# Redesigning a minibinder against a DUF583 protein from Rikenellaceae

The target was a DUF583-containing protein from Rikenellaceae, or possibly one domain of it, with this sequence: MAKTEIIPQANELCRISKGTKITGLMTSSADIRIDGTFDGTVYTKGKLVIGEAANIKGKIFAQSCDVWGHVEGDIFMEDIINFKANSNFTGSLKTPKLSIEVGVVYNGTCHIITKEEYNKHLHEIPELNKEAAPKPAAAAAAHSVAAAK

The starting design was this 74-residue minibinder: GGLSLTEKTTLYVQGAMQYLSEEAAEYAKDPNPIFSVDEYFRAKDPKDGKERNYVVKASYKPKTDNFNIRVLKL

Predicted structure:
């Protein structure tokens, strides 16, 4: 039989250890595990795991996510989110699919979306779409016109 | 055969969300209504294989489109 197994390029993992606090924007193509505190926006093309000790506030965009800890904010998934036993969520959720284990506390909105809708939401974040956003002084003028209404 | 605890929990949570949102859509007069349901079910505990009782406790506030959900072992 085939001896060659297809192993993904060495599993890249960004791990934020317990006791670490980050504020701002985190983007990656790697899987991410957060066991610390994060306040801001997290985007990965891969999987996000939010550990039992973790506290996340802000926005999350990921291919999939396992939540063991505490999240407050806006969650957008391309595929699935799994709320693990005793996890806690407050805010808004947009995902194609979810699973929920015993002990979960959920407080927020829940909208089932498509992958296309996920991509739309992802592209609406200015700091993730730097090439689309910034070129013109005319964009600043358009901003001023909207405010004048 | 049969659904696991996580599968049943997910099914009853989604069912409660759907039920409450549909009920709220028919009831627009209360300025700040809250709709609630408790959904009881039995499933095998994966730790020891024994059947146990569980509840999904759900409420919904249509004005904010907000669900409050807790899943408890009884």

All structures and outcomes here were computed, and none has been tested in an experiment.

1. Thr9Val, in the binder's first helix, was predicted to be tolerated, with little effect either way. Threonine had rested against the target's Ile100 and Glu101. Valine, which has nearly the same shape but a methyl in place of the hydroxyl, kept only the Ile100 contact, while the binder's Asp65 picked up one with the target's Thr109. A small branched side chain seemed to serve here with or without a polar group. The parent sequence, meaning the best design so far, kept its threonine.

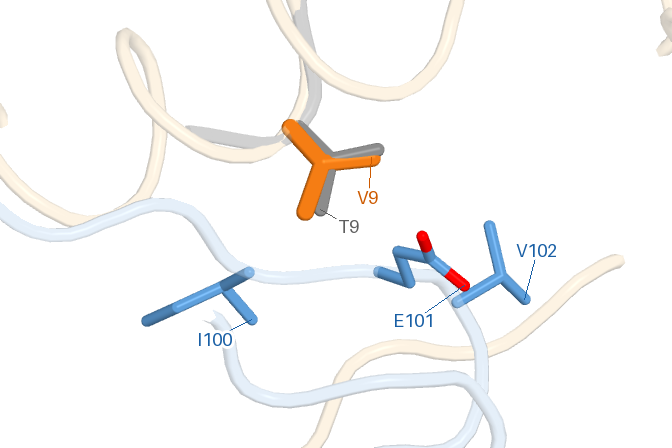
Thr9Val beside the target's Ile100, Glu101 and Val102, with the old side chain in gray, the new one in orange and target residues in blue. The close-ups each come from a single predicted structure, whose polar contacts are dashed; the discussion ignores those that don't recur across predictions.

2. Arg70Asn was predicted to weaken binding. This position lies on the binder's third strand, which pairs with a target strand through backbone hydrogen bonds. Arginine had lain against the target's Val105, whereas asparagine only grazed Val104 and Val105. The long hydrocarbon stem of arginine can cover a hydrophobic neighbor, and the shorter, polar amide was probably a poor substitute. Arg70 stayed.

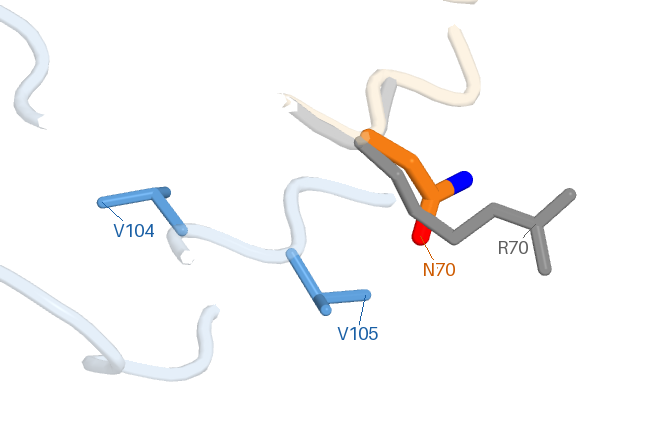
Arg70Asn with the target's Val104 and Val105.

3. Ser21Arg was predicted to strengthen binding. Serine, farther along the binder's first helix, had made no lasting contact with the target. Arginine reached across and formed a hydrogen bond with the backbone of the target's Cys110. Its length and its hydrogen-donating tip suit it to a backbone carbonyl beyond the reach of serine, and this added link was the likely source of the gain. The variant became the parent sequence.

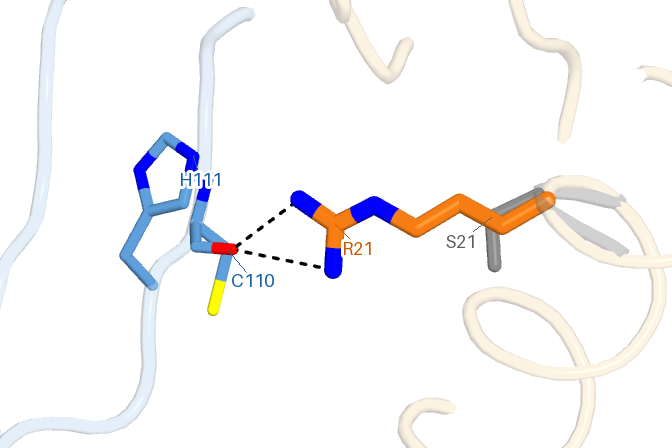
Ser21Arg with the target's Cys110 and His111.

4. With Tyr54Trp, on the binder's second strand, the design was predicted to bind far worse. Both rings sat against Val102, in a loop of the target, but the variant lost the backbone hydrogen bond between the binder's Val71 and the target's Val104. The larger indole may have fitted awkwardly beside the paired strands, although it is unclear how much the lost bond itself mattered. Tyrosine was retained.

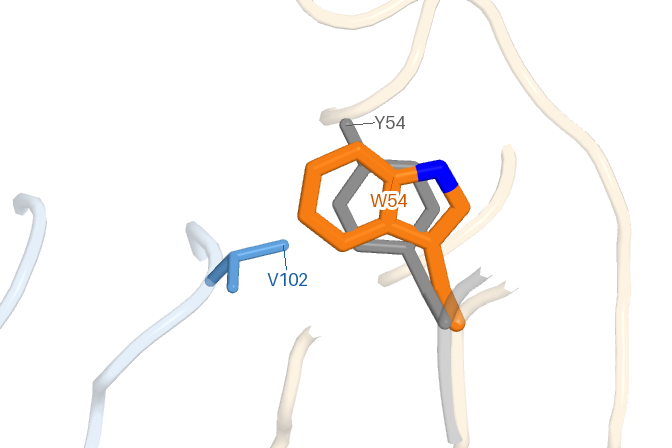
Tyr54Trp next to the target's Val102.

5. Asp65Glu made no appreciable difference to predicted binding. Aspartate, on the binder's third strand, had formed a hydrogen bond with the target's His111, and glutamate did the same. Both offer a carboxylate to the histidine, and there was apparently room for the extra methylene. With nothing gained, the parent sequence kept Asp65.

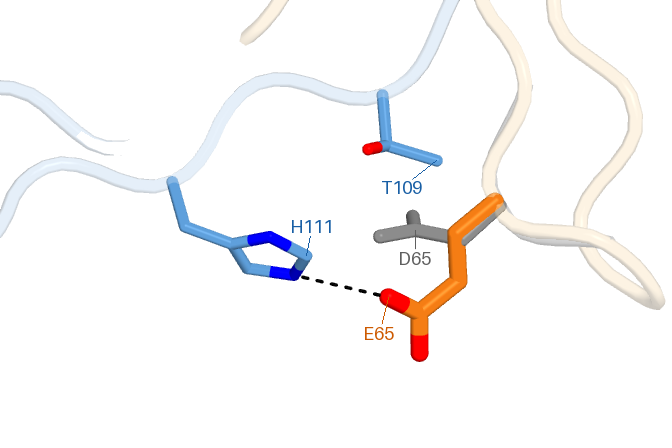
Asp65Glu with the target's Thr109 and His111.

6. Thr6Tyr, near the start of the binder's first helix, was predicted to be severely damaging. Threonine had nestled against the target's Glu101, while tyrosine met Ser99 and formed a hydrogen bond with Asn82. The binder's Leu5 lost the target's Val102, and its Thr10 gave up both Ser99 and a hydrogen bond to the Ile100 backbone, touching Lys97 instead. New contacts from the binder's Ile69 and Val71 to Ile100 did not make up for this. The large ring seemed to have unseated this end of the helix, and the change was dropped.

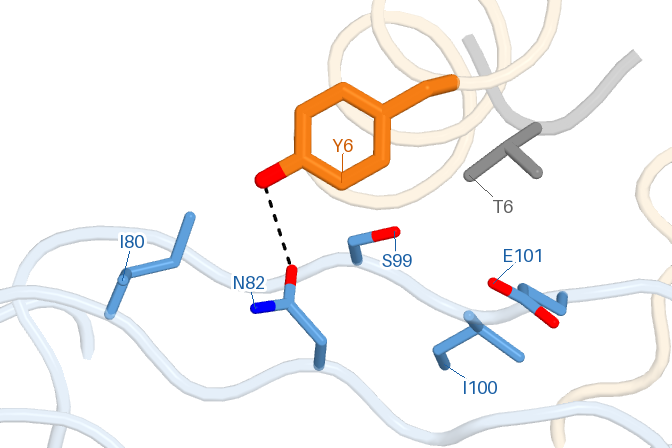
Thr6Tyr among the target's Ile80, Asn82, Ser99, Ile100 and Glu101.

7. Leu72Ala was predicted to be neutral. Leucine, on the binder's third strand, had only brushed the target's Val102, and alanine did likewise. Removing most of a hydrophobic side chain tends to be costly when it is buried against a partner, so this one probably contributed little to the interface. The parent sequence stayed as it was.

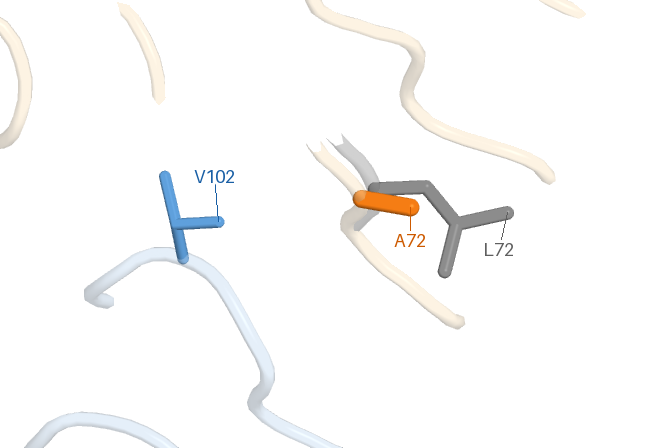
Leu72Ala near the target's Val102, with the old binder overlaid on the new pose.

8. Met17Thr was predicted to weaken binding sharply. From the binder's first helix, methionine had stretched to the target's Tyr106 and Cys110, but threonine made no stable contact. The binder's Gln14 also lost its contact with the target's Leu98. A long, flexible, nonpolar side chain can mold itself to an aromatic ring and a cysteine, and the short, more polar threonine probably left that patch uncovered. Met17 was kept.

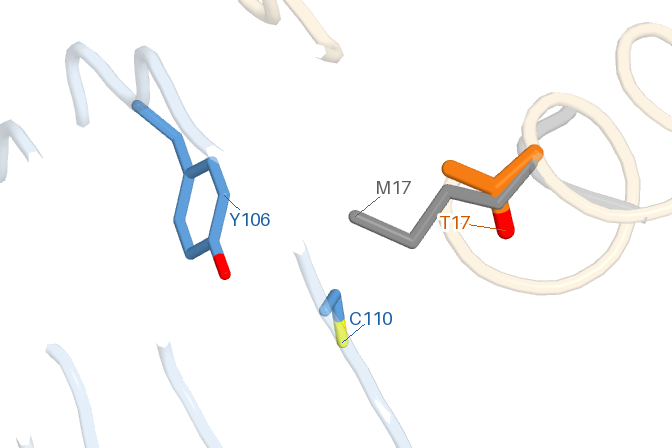
Met17Thr with the target's Tyr106 and Cys110.

9. The Thr10Glu variant was predicted to bind much worse. Threonine, in the binder's first helix, had touched the target's Ser99 and formed a hydrogen bond with the Ile100 backbone. Glutamate instead lay against Lys97 and made a salt bridge with it. The binder's Thr6, Thr9 and Gln14 lost their respective target partners, Glu101, Ile100 and Leu98, although its Ile69 and Val71 gained contact with Ile100. An exposed salt bridge was apparently a poor trade for a short-range bond that held the helix close. The variant was set aside.

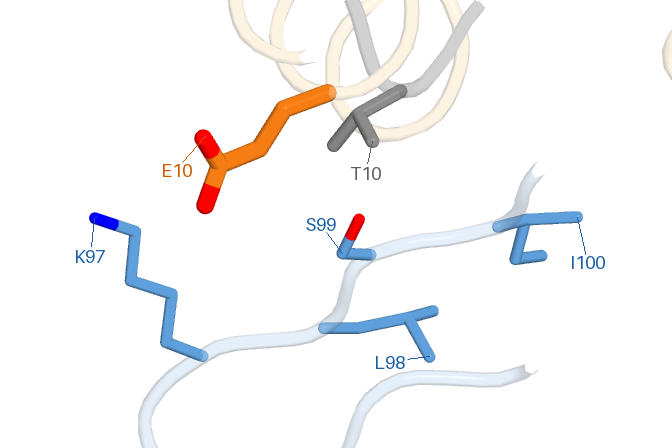
Thr10Glu alongside the target's Lys97, Leu98, Ser99 and Ile100.

10. Pro33Glu was predicted to be advantageous. The position is in a binder loop, and neither proline nor glutamate had a steady contact with the target, so the contacts did not explain the gain. Replacing proline frees the backbone and glutamate adds a surface charge, but any benefit from either is speculation. The change was carried forward, giving a parent sequence with Ser21Arg + Pro33Glu.

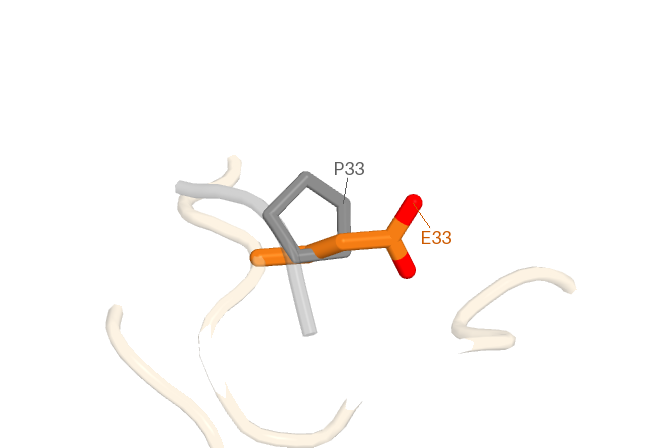
Pro33Glu, with no target residue near enough to be drawn.

11. Lys73Phe, at the end of the binder's third strand, was predicted to be highly damaging. Lysine had scarcely reached the target's Val102, whereas phenylalanine pressed against it. The binder's Ile69 gained a contact with the target's Tyr106, but Met17 lost its own contact with that ring, and Gln14 came away from the target's Leu98. A rigid aromatic group at this edge may have favored a fit that cost the helix some of its grip. Lysine remained.

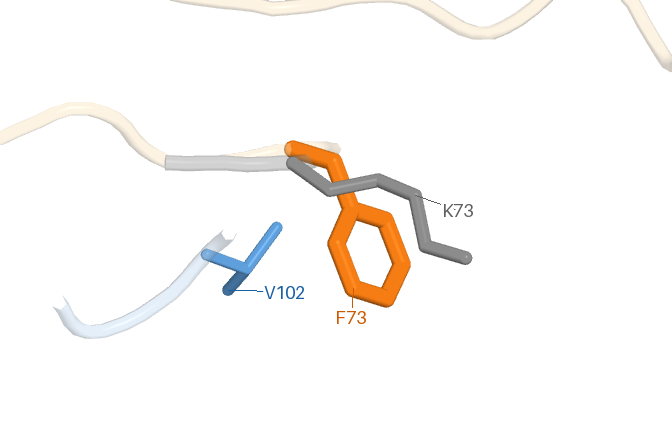
Lys73Phe beside the target's Val102, with the old binder superimposed on the new pose.

12. Lys73Arg left predicted binding essentially unchanged. Like lysine, arginine made only glancing contact with the target's Val102. Both are flexible and positively charged and can sit comfortably in solvent, which may be why this change was accommodated when phenylalanine was not. It brought no advantage and was not adopted.

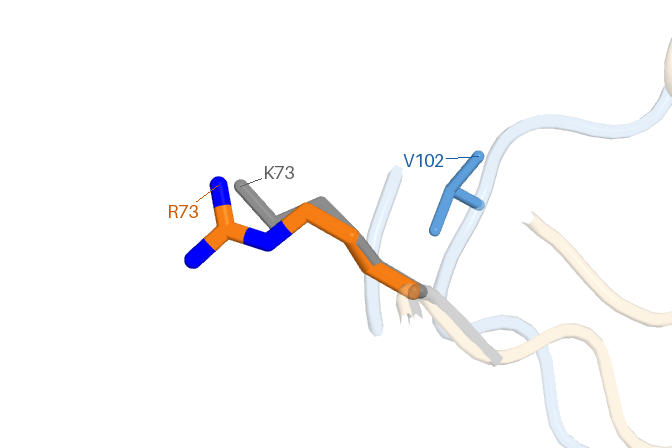
Lys73Arg near the target's Val102.

13. For Thr10Val, the prediction was much weaker binding. Valine still touched the target's Ser99 and also reached Lys97, but the hydrogen bond to the Ile100 backbone was gone. The binder's Leu5, Thr6 and Thr9 lost the target's Val102, Glu101 and Ile100, respectively. Farther along the helix, Gln14 gained a hydrogen bond to the target's Leu98 backbone and a contact with Ile112, and Met17 met Leu98. Because valine closely matches threonine in shape, this variant pointed to the hydroxyl as the anchor for the start of the helix, in keeping with the glutamate result. Thr10 stayed.

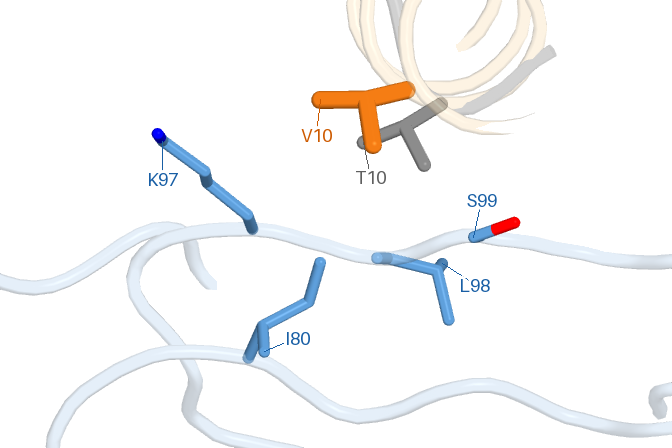
Thr10Val with the target's Ile80, Lys97, Leu98 and Ser99, the old binder laid over the new pose.

14. Val13Thr, in the binder's first helix, was predicted to be tolerated, though the binder shifted its position on the target. Threonine leaned on the target's Ile100 as valine had, and the binder's Thr9 exchanged its packing against Ile100 for a hydrogen bond to that residue's backbone. The compact branched shape seemed to matter more here than a fully nonpolar surface. The parent sequence retained valine.

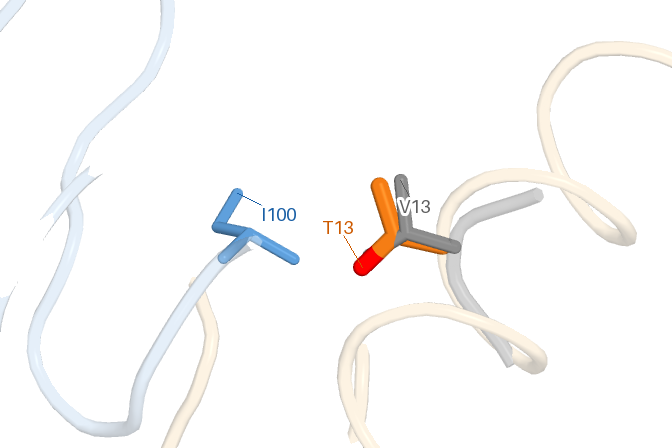
Val13Thr against the target's Ile100.

15. Tyr54Trp, this time on the parent sequence carrying Ser21Arg + Pro33Glu, was predicted to bind worse, though by less than before. Tryptophan again took over tyrosine's contact with the target's Val102, and no other contact changed, so the contacts did not account for the drop. The two results together suggested a poorer fit for the larger ring that went beyond any one lost hydrogen bond. Tyr54 was kept.

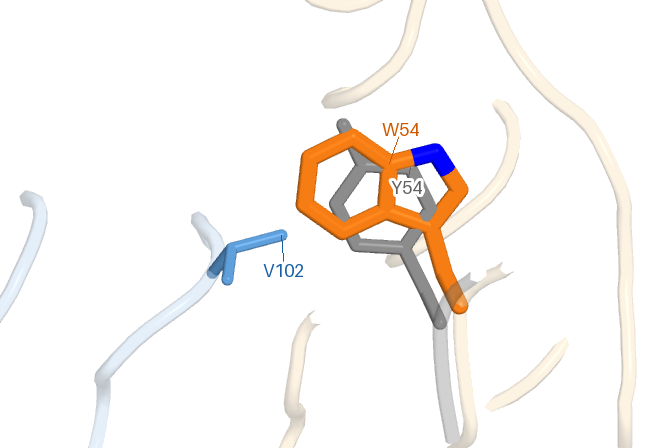
Tyr54Trp with the target's Val102.

16. Thr9Phe was predicted to weaken binding greatly. In this parent sequence, threonine touched only the target's Ile100, while phenylalanine spread across Ile100, Glu101 and Val102. The binder's Leu5 lost Val102, even as its Ile69 and Val71 gained contacts with the target's Tyr106 and Ile100, respectively. Since valine had been tolerated here, the likely problem was bulk, with the ring crowding the space between the helix and the target loop. The change was discarded.

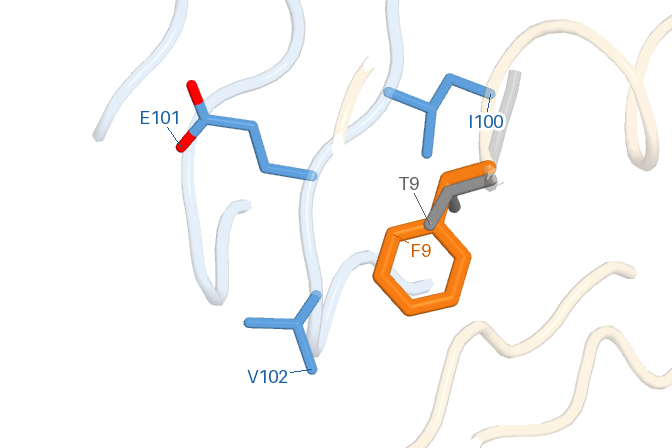
Thr9Phe with the target's Ile100, Glu101 and Val102.

The best design overall carried Ser21Arg + Pro33Glu. It was predicted to bind far better than the starting design, with a confidently modelled interface, and had this sequence: GGLSLTEKTTLYVQGAMQYLREEAAEYAKDPNEIFSVDEYFRAKDPKDGKERNYVVKASYKPKTDNFNIRVLKL

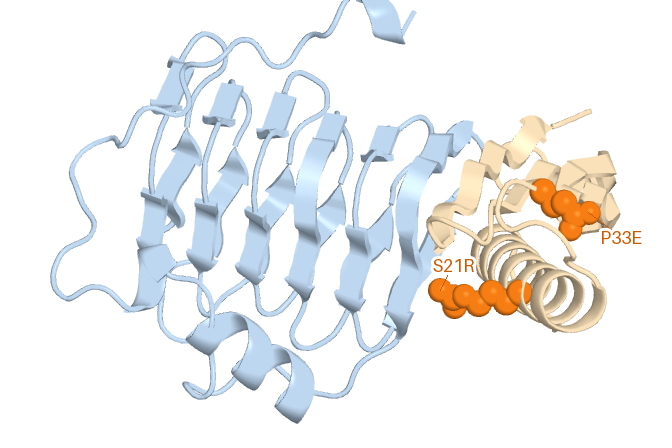
The whole final complex, with the target in pale blue, the binder in pale orange and the side chains that differ from the start as orange spheres.

Against this target, the predictions favored a paired strand with a closely fitted helix beside it. In the final model, the binder's Phe67, Ile69 and Val71 made backbone hydrogen bonds with the target's Gly108, Tyr106 and Gly103, and its Asn66 bonded to Asn107. That strand did well with either acidic residue at 65 for the target's His111, and better with long arginine than with asparagine at 70. The target's Val102 was flanked by the binder's Leu5, Val71 and Tyr54, where tyrosine was preferred to tryptophan.

Along the helix, the predictions favored small branched side chains at binder positions 6, 9, 10 and 13, facing the target's Ser99 to Glu101. Threonine and valine both served at 9 and 13, but position 10 appeared to need threonine's hydroxyl for the Ile100 backbone. Farther on, Gln14 met the target's Leu98, and longer side chains were favored at 17 and 21: nonpolar methionine for Tyr106 and Cys110, and arginine for the Cys110 backbone. Glutamate at binder position 33 helped for reasons that remained unclear, while 72 could shrink to alanine and 73 accepted either lysine or arginine.

The predictions argued against aromatic rings at binder positions 6, 9 and 73, against shortening Met17, and against trading the Thr10 hydrogen bond for a salt bridge or nonpolar contact. New contacts repeatedly failed to pay off when they came at the expense of those that seated the helix.